# A nanobody against a DUF2442 domain-containing protein

The target was a DUF2442 domain-containing protein from Bacillota, and the sequence used may represent one domain of it. Its binding site lay across several strands, bordered by helices and loops, including the target's C-terminal tail. All complexes described here were modeled, so their structures and binding outcomes are predictions rather than measurements.

Target sequence: MKSPDIIRAKVLDDYLIHITFENGEERIFDIKPYLKYPVFKPLKDEKEFNSYKIVDGTIEWSCGADLSTDTFYIESKALKNNAIM

Starting nanobody (VHH, 122 residues): QVQLVESGGGSAQPGGSLRLSCAVSGSGFRLLIMGWFRQAPGKQRELVARIFTDDGETNYADSVKGRFTISRDNGWNTVYLQSNSLKPEDSAVYYCNVLPRGLSSGALHEYWGQGTQVTVSS

The two are predicted to dock like this:
């Protein structure tokens, strides 16, 4: 089964990301465990963390950091709301 | 623990206005997201509006843009939904929804209000 594509993301305080998937699910992802890896260390800068874009159904930052859609979906915490549209 | 008290629902004529309020009480947390969802009979619960507490960014359903405005008090204890130019299709039970984060535990648990009925008749 393939994870749904990401259609919207909003970075929050404390390195959390509110993510909306194409199937209407909303989840909270915590990027903090990834900040120890070199490609993700630039995200400690608030300007860089806010530089994300949705590309090909996942999130990429201008510094080159990204994760697969599966990682965002599987490792996030589901919210019990259902955004329609 | 987080507690929600919704108010402001009721009946309105088409073109009228209602202001919904949701007071959030408790301690040991910071709210990350506050918002409103609604559910009409036989339909799925849908987002109406939300506000992110870090920068005040808002999201609105397309069906309410330009008519509804989400806002909050300075302390982020109460979220409001100013619902103008009401239509019969806005009739639904409106639910307050918040996402707090525990200050020491970091816990993330959504909380939902009990719901308040909004009825717009011709």
């Amino acid at each position: 089964m393939k994870s749904p594509d990401i259609i919207r993301a909003k970075v929050l305080d404390d390195y959390l990301i509110h993510i909306t998937f194409e199937n209407g699910e909303e989840r909270i992802f915590d990027i903090k465990p990834y900040l120890k890896y070199p490609v993700f260390k630039p995200l400690k800068d608030e300007k860089e963390f806010n530089s994300y874009k949705i590309v090909d159904g996942t999130i990429e930052w201008s510094c080159g950091a990204d994760l697969s859609t599966d990682t965002f979906y599987i490792e996030s915490k589901a919210l019990k709301n259902n955004a329609i549209m | 623990q987080v507690q929600l008290v919704e108010s402001g629902g009721g009946s309105a004529q088409p073109g009228g206005s209602l202001r919904l309020s949701c007071a959030v009480s408790g301690s040991g947390f910071r709210l990350l997201i506050m918002g409103w969802f609604r559910q009409a009979p036989g339909k799925q619960r849908e987002l109406v509006a939300r506000i992110f507490t870090d920068d005040g960014e808002t999201n609105y359903a397309d069906s309410v843009k330009g008519r509804f405005t989400i806002s909050r008090d300075n302390g982020w204890n109460t979220v409001y939904l100013q619902s103008n130019s009401l239509k019969p299709e806005d009739s639904a039970v409106y639910y307050c929804n918040v996402l707090p984060r525990g200050l020491s535990s970091g816990a993330l648990h959504e909380y939902w209000g009990q719901g308040t009925q909004v009825t717009v008749s011709s």

Numbering runs sequentially along each chain, without an antibody numbering scheme. In the starting model, the binder's CDR2 faced target Lys10, Leu12, His18 and Glu26. CDR3 lay over target Leu16, Ile28 and Leu79, while framework residues met target Asn81. Each design was made from the best design so far and compared with it.

## The base of CDR3 and the strand face

The first substitution, N97D, changed a CDR3 asparagine that had no consistent contact with the target. The design ranked about the same and was not carried forward. Asp97 found no steady partner either, so the added charge apparently had little to act on.

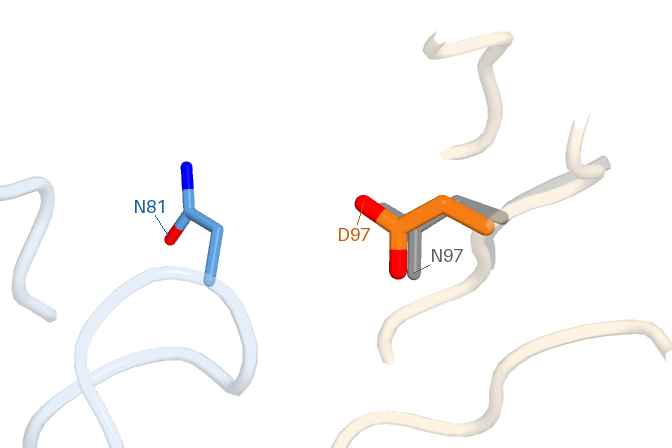
N97D near target Asn81, with the old side chain in gray, the new one in orange and target residues in blue. Dashes in these pictures mark polar contacts in a single prediction; a bond that most other predictions lack is treated as absent in the text.

F52D and H109K came together. In CDR2, Phe52 had rested against target Lys10, Leu12 and His18, while His109 in CDR3 only grazed target Lys77. Computed binding went down steeply, and the model could not place the binder reliably. Exchanging an aromatic ring for a small charged group plausibly removed important packing, though the two substitutions were not separated.

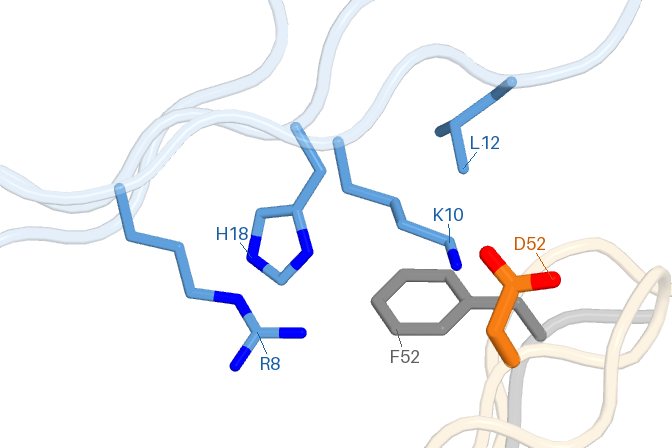
F52D with target Arg8, Lys10, Leu12 and His18.

L32P replaced a CDR1 leucine that lightly touched target Leu12 and Leu16. This design ranked far worse, with no dependable binding pose. So light a contact hardly explained the loss. Leu32 may also have supported the shape of CDR1, which proline's constrained backbone could disturb.

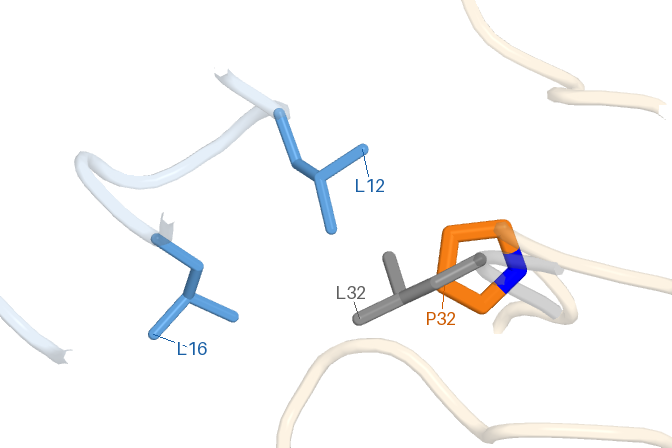
L32P laid onto the earlier design's pose, beside target Leu12 and Leu16.

Arg50 in CDR2 hydrogen-bonded to target His18 and formed a salt bridge with target Glu26. With R50S, computed binding fell sharply, and the binder's placement became uncertain. Serine probably lacked both the reach and the charge to engage these strand residues.

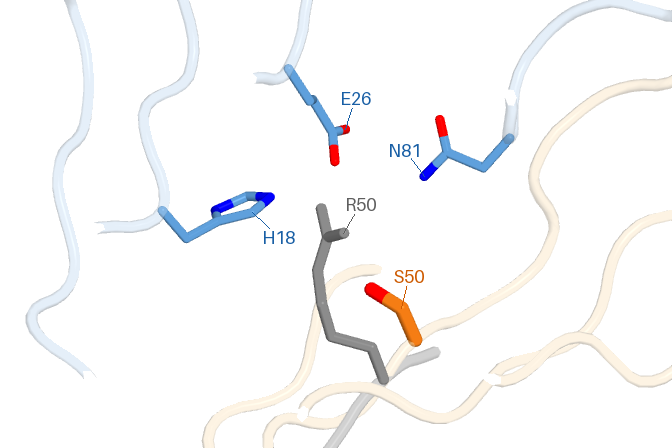
R50S with target His18, Glu26 and Asn81.

## The charged rim

D54S changed a CDR2 aspartate that paired with target Lys10 but also sat close to the negatively charged target Asp13. Computed binding went up, making this the best design so far. Ser54 only brushed target Lys10, Val11 and Asp13. Relief from repulsion seemed to outweigh the lost salt bridge, perhaps because binder Asp55 and Glu57 also paired with Lys10.

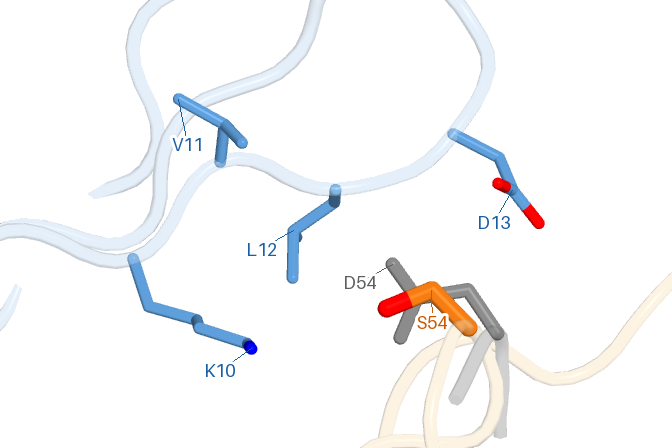
D54S beside target Lys10, Val11, Leu12 and Asp13.

R101S shortened a CDR3 arginine that formed a salt bridge with target Asp14 and lay against target Leu16, close to the like charge of target Lys32. The ranking was essentially unchanged, and Arg101 stayed. Ser101 made only faint contact with Asp14 and Leu16. Elsewhere, binder Glu57 gained a salt bridge to target Arg8, and binder Ile33 left target His18. The arginine's attraction and repulsion may have roughly canceled.

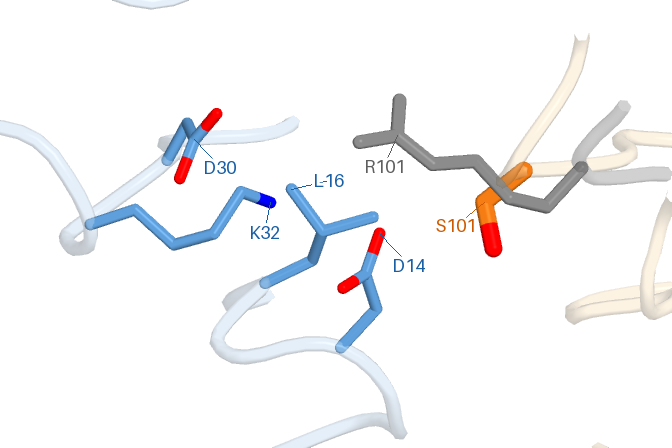
R101S among target Asp14, Leu16, Asp30 and Lys32.

The next design combined S54R and T58K in CDR2. Ser54 had been skimming target Lys10, Val11 and Asp13, and Thr58 had no regular partner. It ranked better, and both substitutions were carried forward. Arg54 stretched along target Val11, Leu12 and Asp13, formed salt bridges with Asp13 and the helix residue Glu46, and hydrogen-bonded to Asn50. Lys58 made no lasting contact. A long, positive side chain in this acidic patch was the likelier explanation, although this pair alone could not establish it.

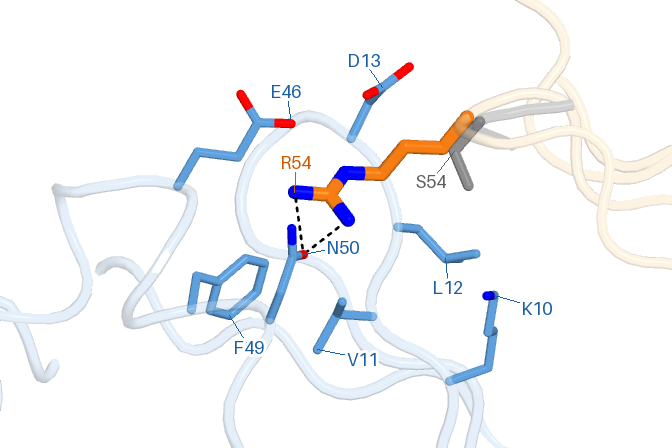
S54R with target Lys10 through Asp13, Glu46, Phe49 and Asn50.

## CDR1 and CDR2 along the target's strands

L32V was paired with N59W. Leu32 now sat against target Leu12, whereas Asn59 in CDR2 had no sustained contact. Computed binding went down, and neither substitution was kept. Val32 still met Leu12 and Trp59 lay against target Arg8 and Lys10, but binder His109 lost a hydrogen bond to target Lys77. The added contact surface did not yield a better design, and either substitution could have caused the decline.

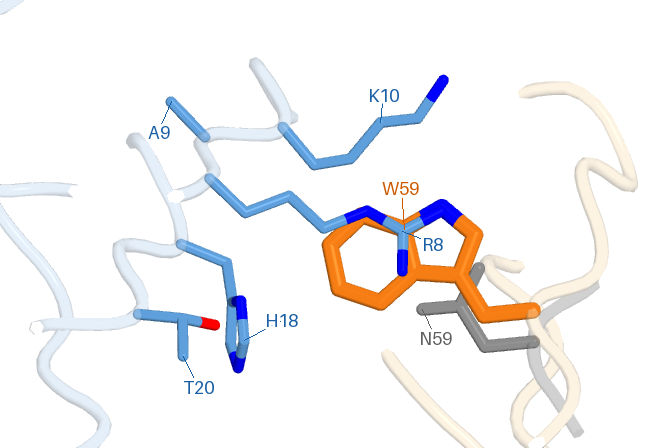
N59W with target Arg8, Ala9, Lys10, His18 and Thr20.

D55W put tryptophan in place of a CDR2 aspartate that formed a salt bridge with target Lys10. The resulting design ranked far worse. Trp55 leaned on target Asn50, and binder Arg54 gained a hydrogen bond to the backbone of target Leu12, but binder Phe52 lost its packing on that leucine. The bulky ring probably shifted the loop as well as removing a useful charge pair.

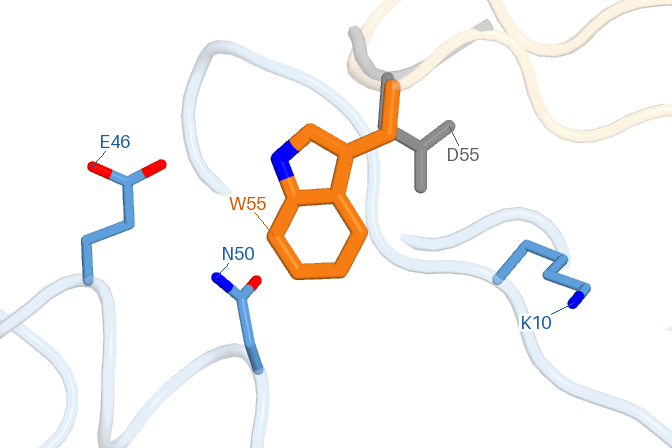
D55W near target Lys10, Glu46 and Asn50.

F52Y added a hydroxyl to the CDR2 ring that covered target Lys10, Leu12 and His18. Up went computed binding, and this became the best design so far. Tyr52 preserved that packing and added a hydrogen bond to His18. Binder Ile33 also gained packing on Leu12, and binder Arg50 on His18, although binder His109 lost its hydrogen bond to target Lys77. Tyrosine seemed suited to a patch where a hydrophobic side chain lay beside a polar ring.

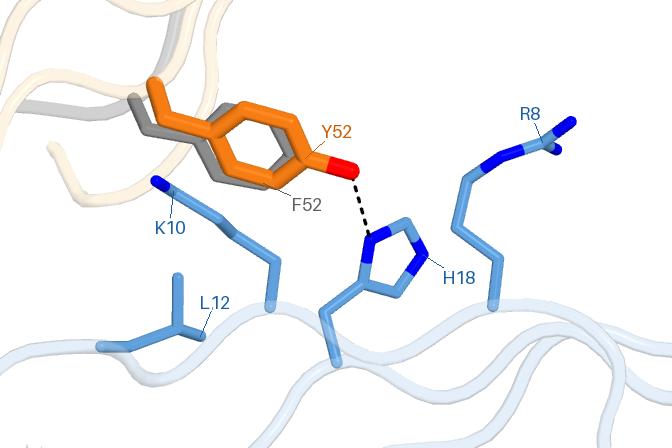
F52Y with target Arg8, Lys10, Leu12 and His18.

R50V replaced the arginine that now lay against target His18 while pairing with target Glu26. A large drop in computed binding followed, and Arg50 was retained. Val50 had no stable contact. Binder Asn59 picked up target Arg8, while binder Arg54 slipped off target Val11. As with serine, a short, uncharged side chain apparently could not do the arginine's work.

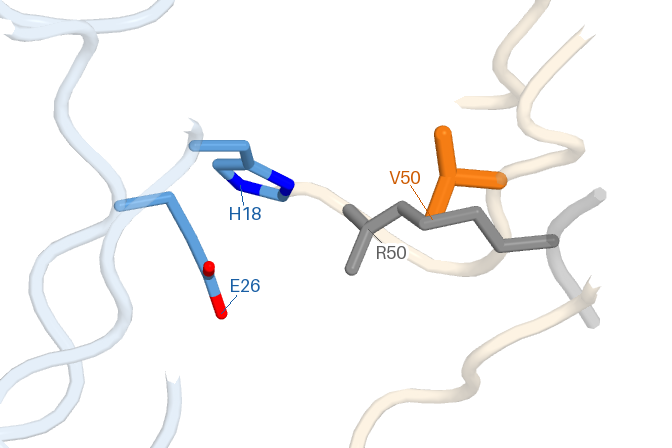
R50V opposite target His18 and Glu26.

Glu57 in CDR2 both lay against target Lys10 and formed a salt bridge with it. E57D shortened this side chain, and computed binding held about level, so the glutamate stayed. Asp57 reproduced both interactions, suggesting that the flexible lysine could accommodate either length of acid.

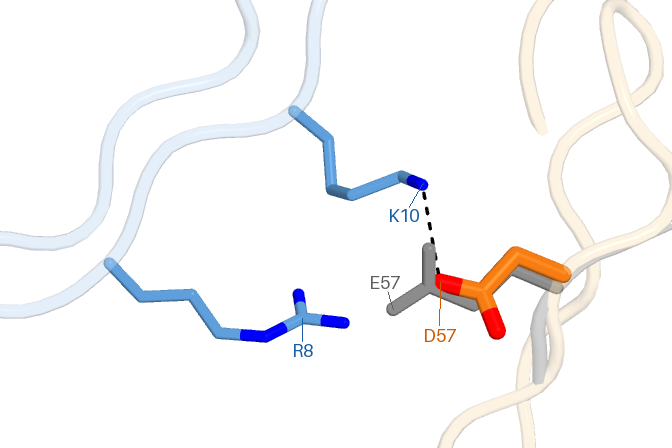
E57D beside target Arg8 and Lys10.

R54S restored serine while leaving Lys58 and Tyr52 in place. Arg54 had run along target Val11, Leu12 and Asp13 and made polar links to Asp13, Glu46 and Asn50. The design ranked worse and was set aside. Ser54 again just grazed target Lys10, Val11 and Asp13, and binder Ile33 lost contact with target Leu12. This isolated a benefit from arginine. The preference for arginine over serine, and serine over aspartate, fitted the acidic surroundings.

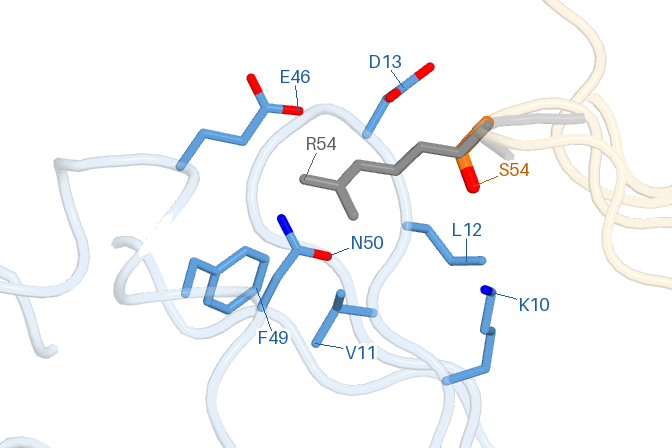
R54S with target Lys10 through Asp13, Glu46, Phe49 and Asn50.

## Around target Leu12, Lys10 and His18

R30F and I33M both altered CDR1, where Arg30 formed a salt bridge with target Asp13 and Ile33 touched target Leu12 and His18. Computed binding showed little change, and the pair was not adopted. Phe30 sat loosely by target Asp13 and Asp14, Met33 retained only His18, and binder Leu32 gained packing on target Leu16. The lost contacts may have been dispensable, or gains and losses may have offset each other.

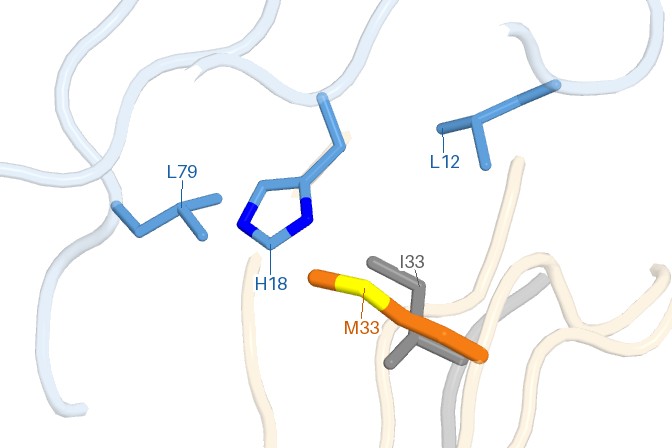
I33M with target Leu12, His18 and Leu79.

L32T placed a smaller, polar residue where Leu32 had met target Leu12. It ranked far worse, and the leucine was kept. Thr32 made no persistent contact, and neighboring Ile33 also lost Leu12. Target Arg8 gained packing and a hydrogen bond from binder Tyr52, plus a salt bridge from binder Glu57. Those additions evidently did not make up for the change, which suggested that hydrophobic cover over Leu12 mattered more.

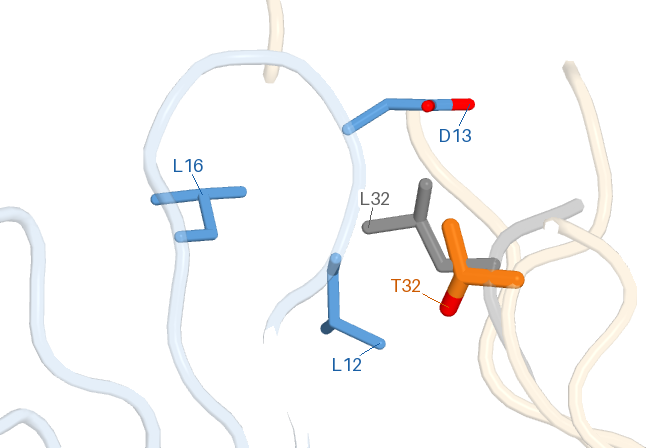
L32T near target Leu12, Asp13 and Leu16.

L32I and R101K were two conservative substitutions made together. Leu32 had contacted target Leu12, while Arg101 paired with target Asp14 and rested on target Leu16, near target Lys32. Computed binding went down by a wide margin, and both were discarded. Ile32 still touched Leu12, and Lys101 kept the salt bridge and packed against Asp14 and Leu16. Binder Arg54 gained a hydrogen bond to the backbone of target Val11 but lost its packing there. Binder Ile33 and Leu108 also lost target Leu12 and Ile28, respectively.

Since serine had been tolerated at binder position 101, suspicion fell on Ile32. Like valine and threonine, isoleucine branches next to the backbone and might have altered the seating of CDR1. The pairing left this unproven.

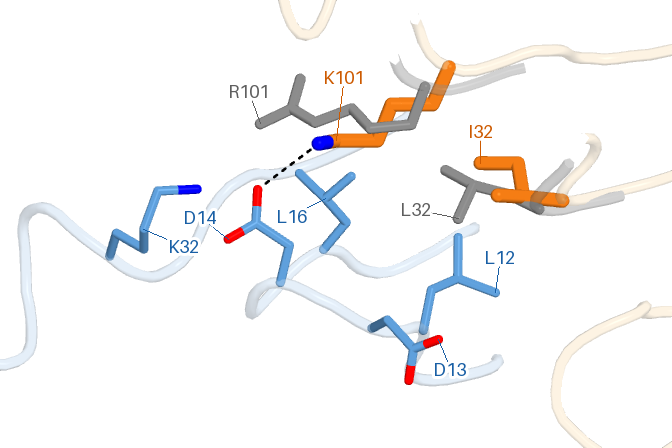
R101K and L32I with target Leu12, Asp13, Asp14, Leu16 and Lys32.

E57T removed the charge from the glutamate that lay against target Lys10 and formed a salt bridge with it. The design ranked far worse and went no further. Thr57 still touched Lys10 and hydrogen-bonded to it. Binder Arg45 newly met target Ala83, and binder Arg54 reached target Phe49 and the backbone of Leu12. Given that aspartate had been tolerated, the negative charge appeared to be what position 57 needed.

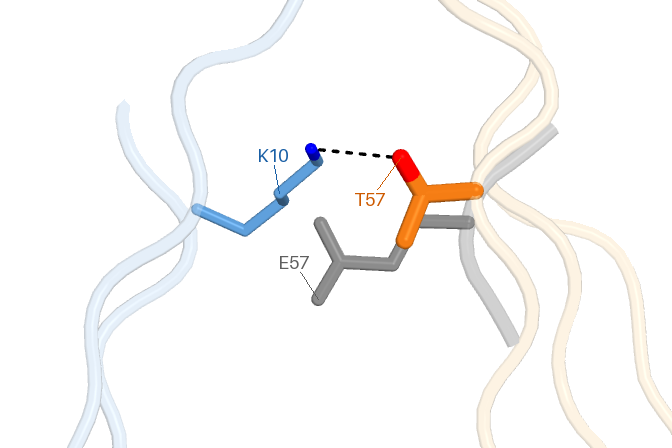
E57T beside target Lys10.

R50N substituted a neutral amide for the arginine that contacted target His18 and Glu26. Computed binding went down, and the substitution was dropped. Asn50 of the binder only brushed His18 and made no link to Glu26. Binder Tyr52 gained a hydrogen bond to target Arg8, while binder Arg30 lost its salt bridge to target Asp13. Like serine and valine, asparagine offered neither arginine's length nor its charge, the likely cause they shared.

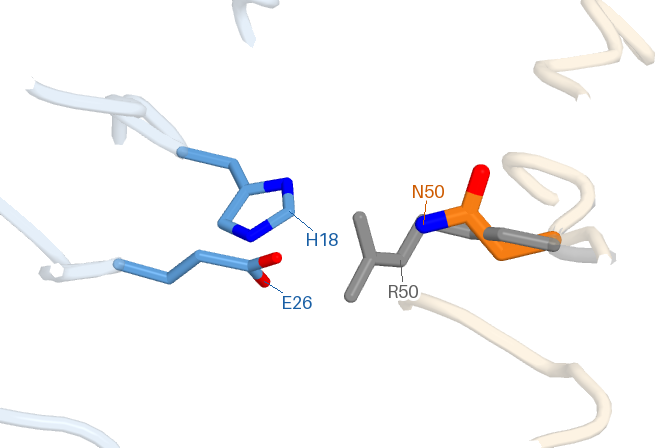
R50N opposite target His18 and Glu26.

## The whole interface

The best design overall was the one made by F52Y. It differed from the start by F52Y, D54R and T58K, all in CDR2. It ranked far better than the starting nanobody, and its interface was predicted with confidence.

Final sequence: QVQLVESGGGSAQPGGSLRLSCAVSGSGFRLLIMGWFRQAPGKQRELVARIYTRDGEKNYADSVKGRFTISRDNGWNTVYLQSNSLKPEDSAVYYCNVLPRGLSSGALHEYWGQGTQVTVSS

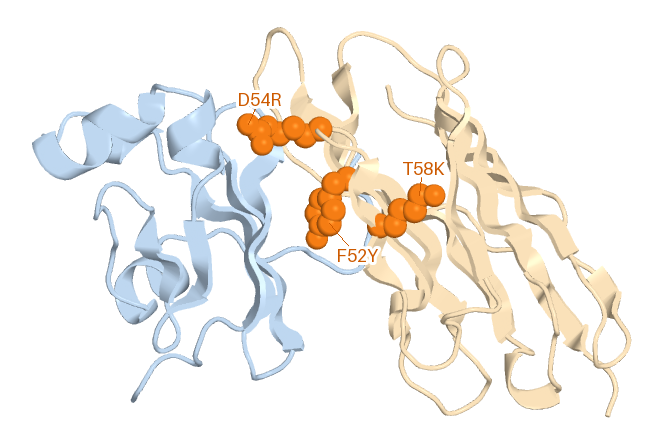
The whole final complex, with the target in pale blue, the binder in pale orange and the side chains that differ from the start as orange spheres.

The predictions favored a binder that covered target Leu12 and His18 and matched the charges around them. At the center, they preferred Tyr52, combining aromatic packing with a hydrogen bond to His18, and Leu32, every replacement of which came in a design that ranked worse. Long, positive side chains suited binder position 50, facing target Glu26, and position 54, facing target Asp13 and Glu46. Target Lys10 called for acids, with aspartate at binder position 55 and either glutamate or aspartate at 57.

Binder Leu99 and Leu108 covered the hydrophobic patch of target Leu16, Ile28 and Leu79, while binder Glu110, Tyr111 and Trp112 met the tail, though none of these was varied. Binder positions 97 and 101 each tolerated a substitution, as did 30 and 33 together. Lys58 had no demonstrated role.

The predictions argued against short, neutral residues at binder position 50, an acid at 54, tryptophan at 55 and loss of charge at 57. They also disfavored proline or threonine at 32 and, less certainly, valine or isoleucine there and aspartate at 52. New contacts at the margins, such as those to target Arg8, did not rescue computed binding when the central packing or key charge pairs were lost.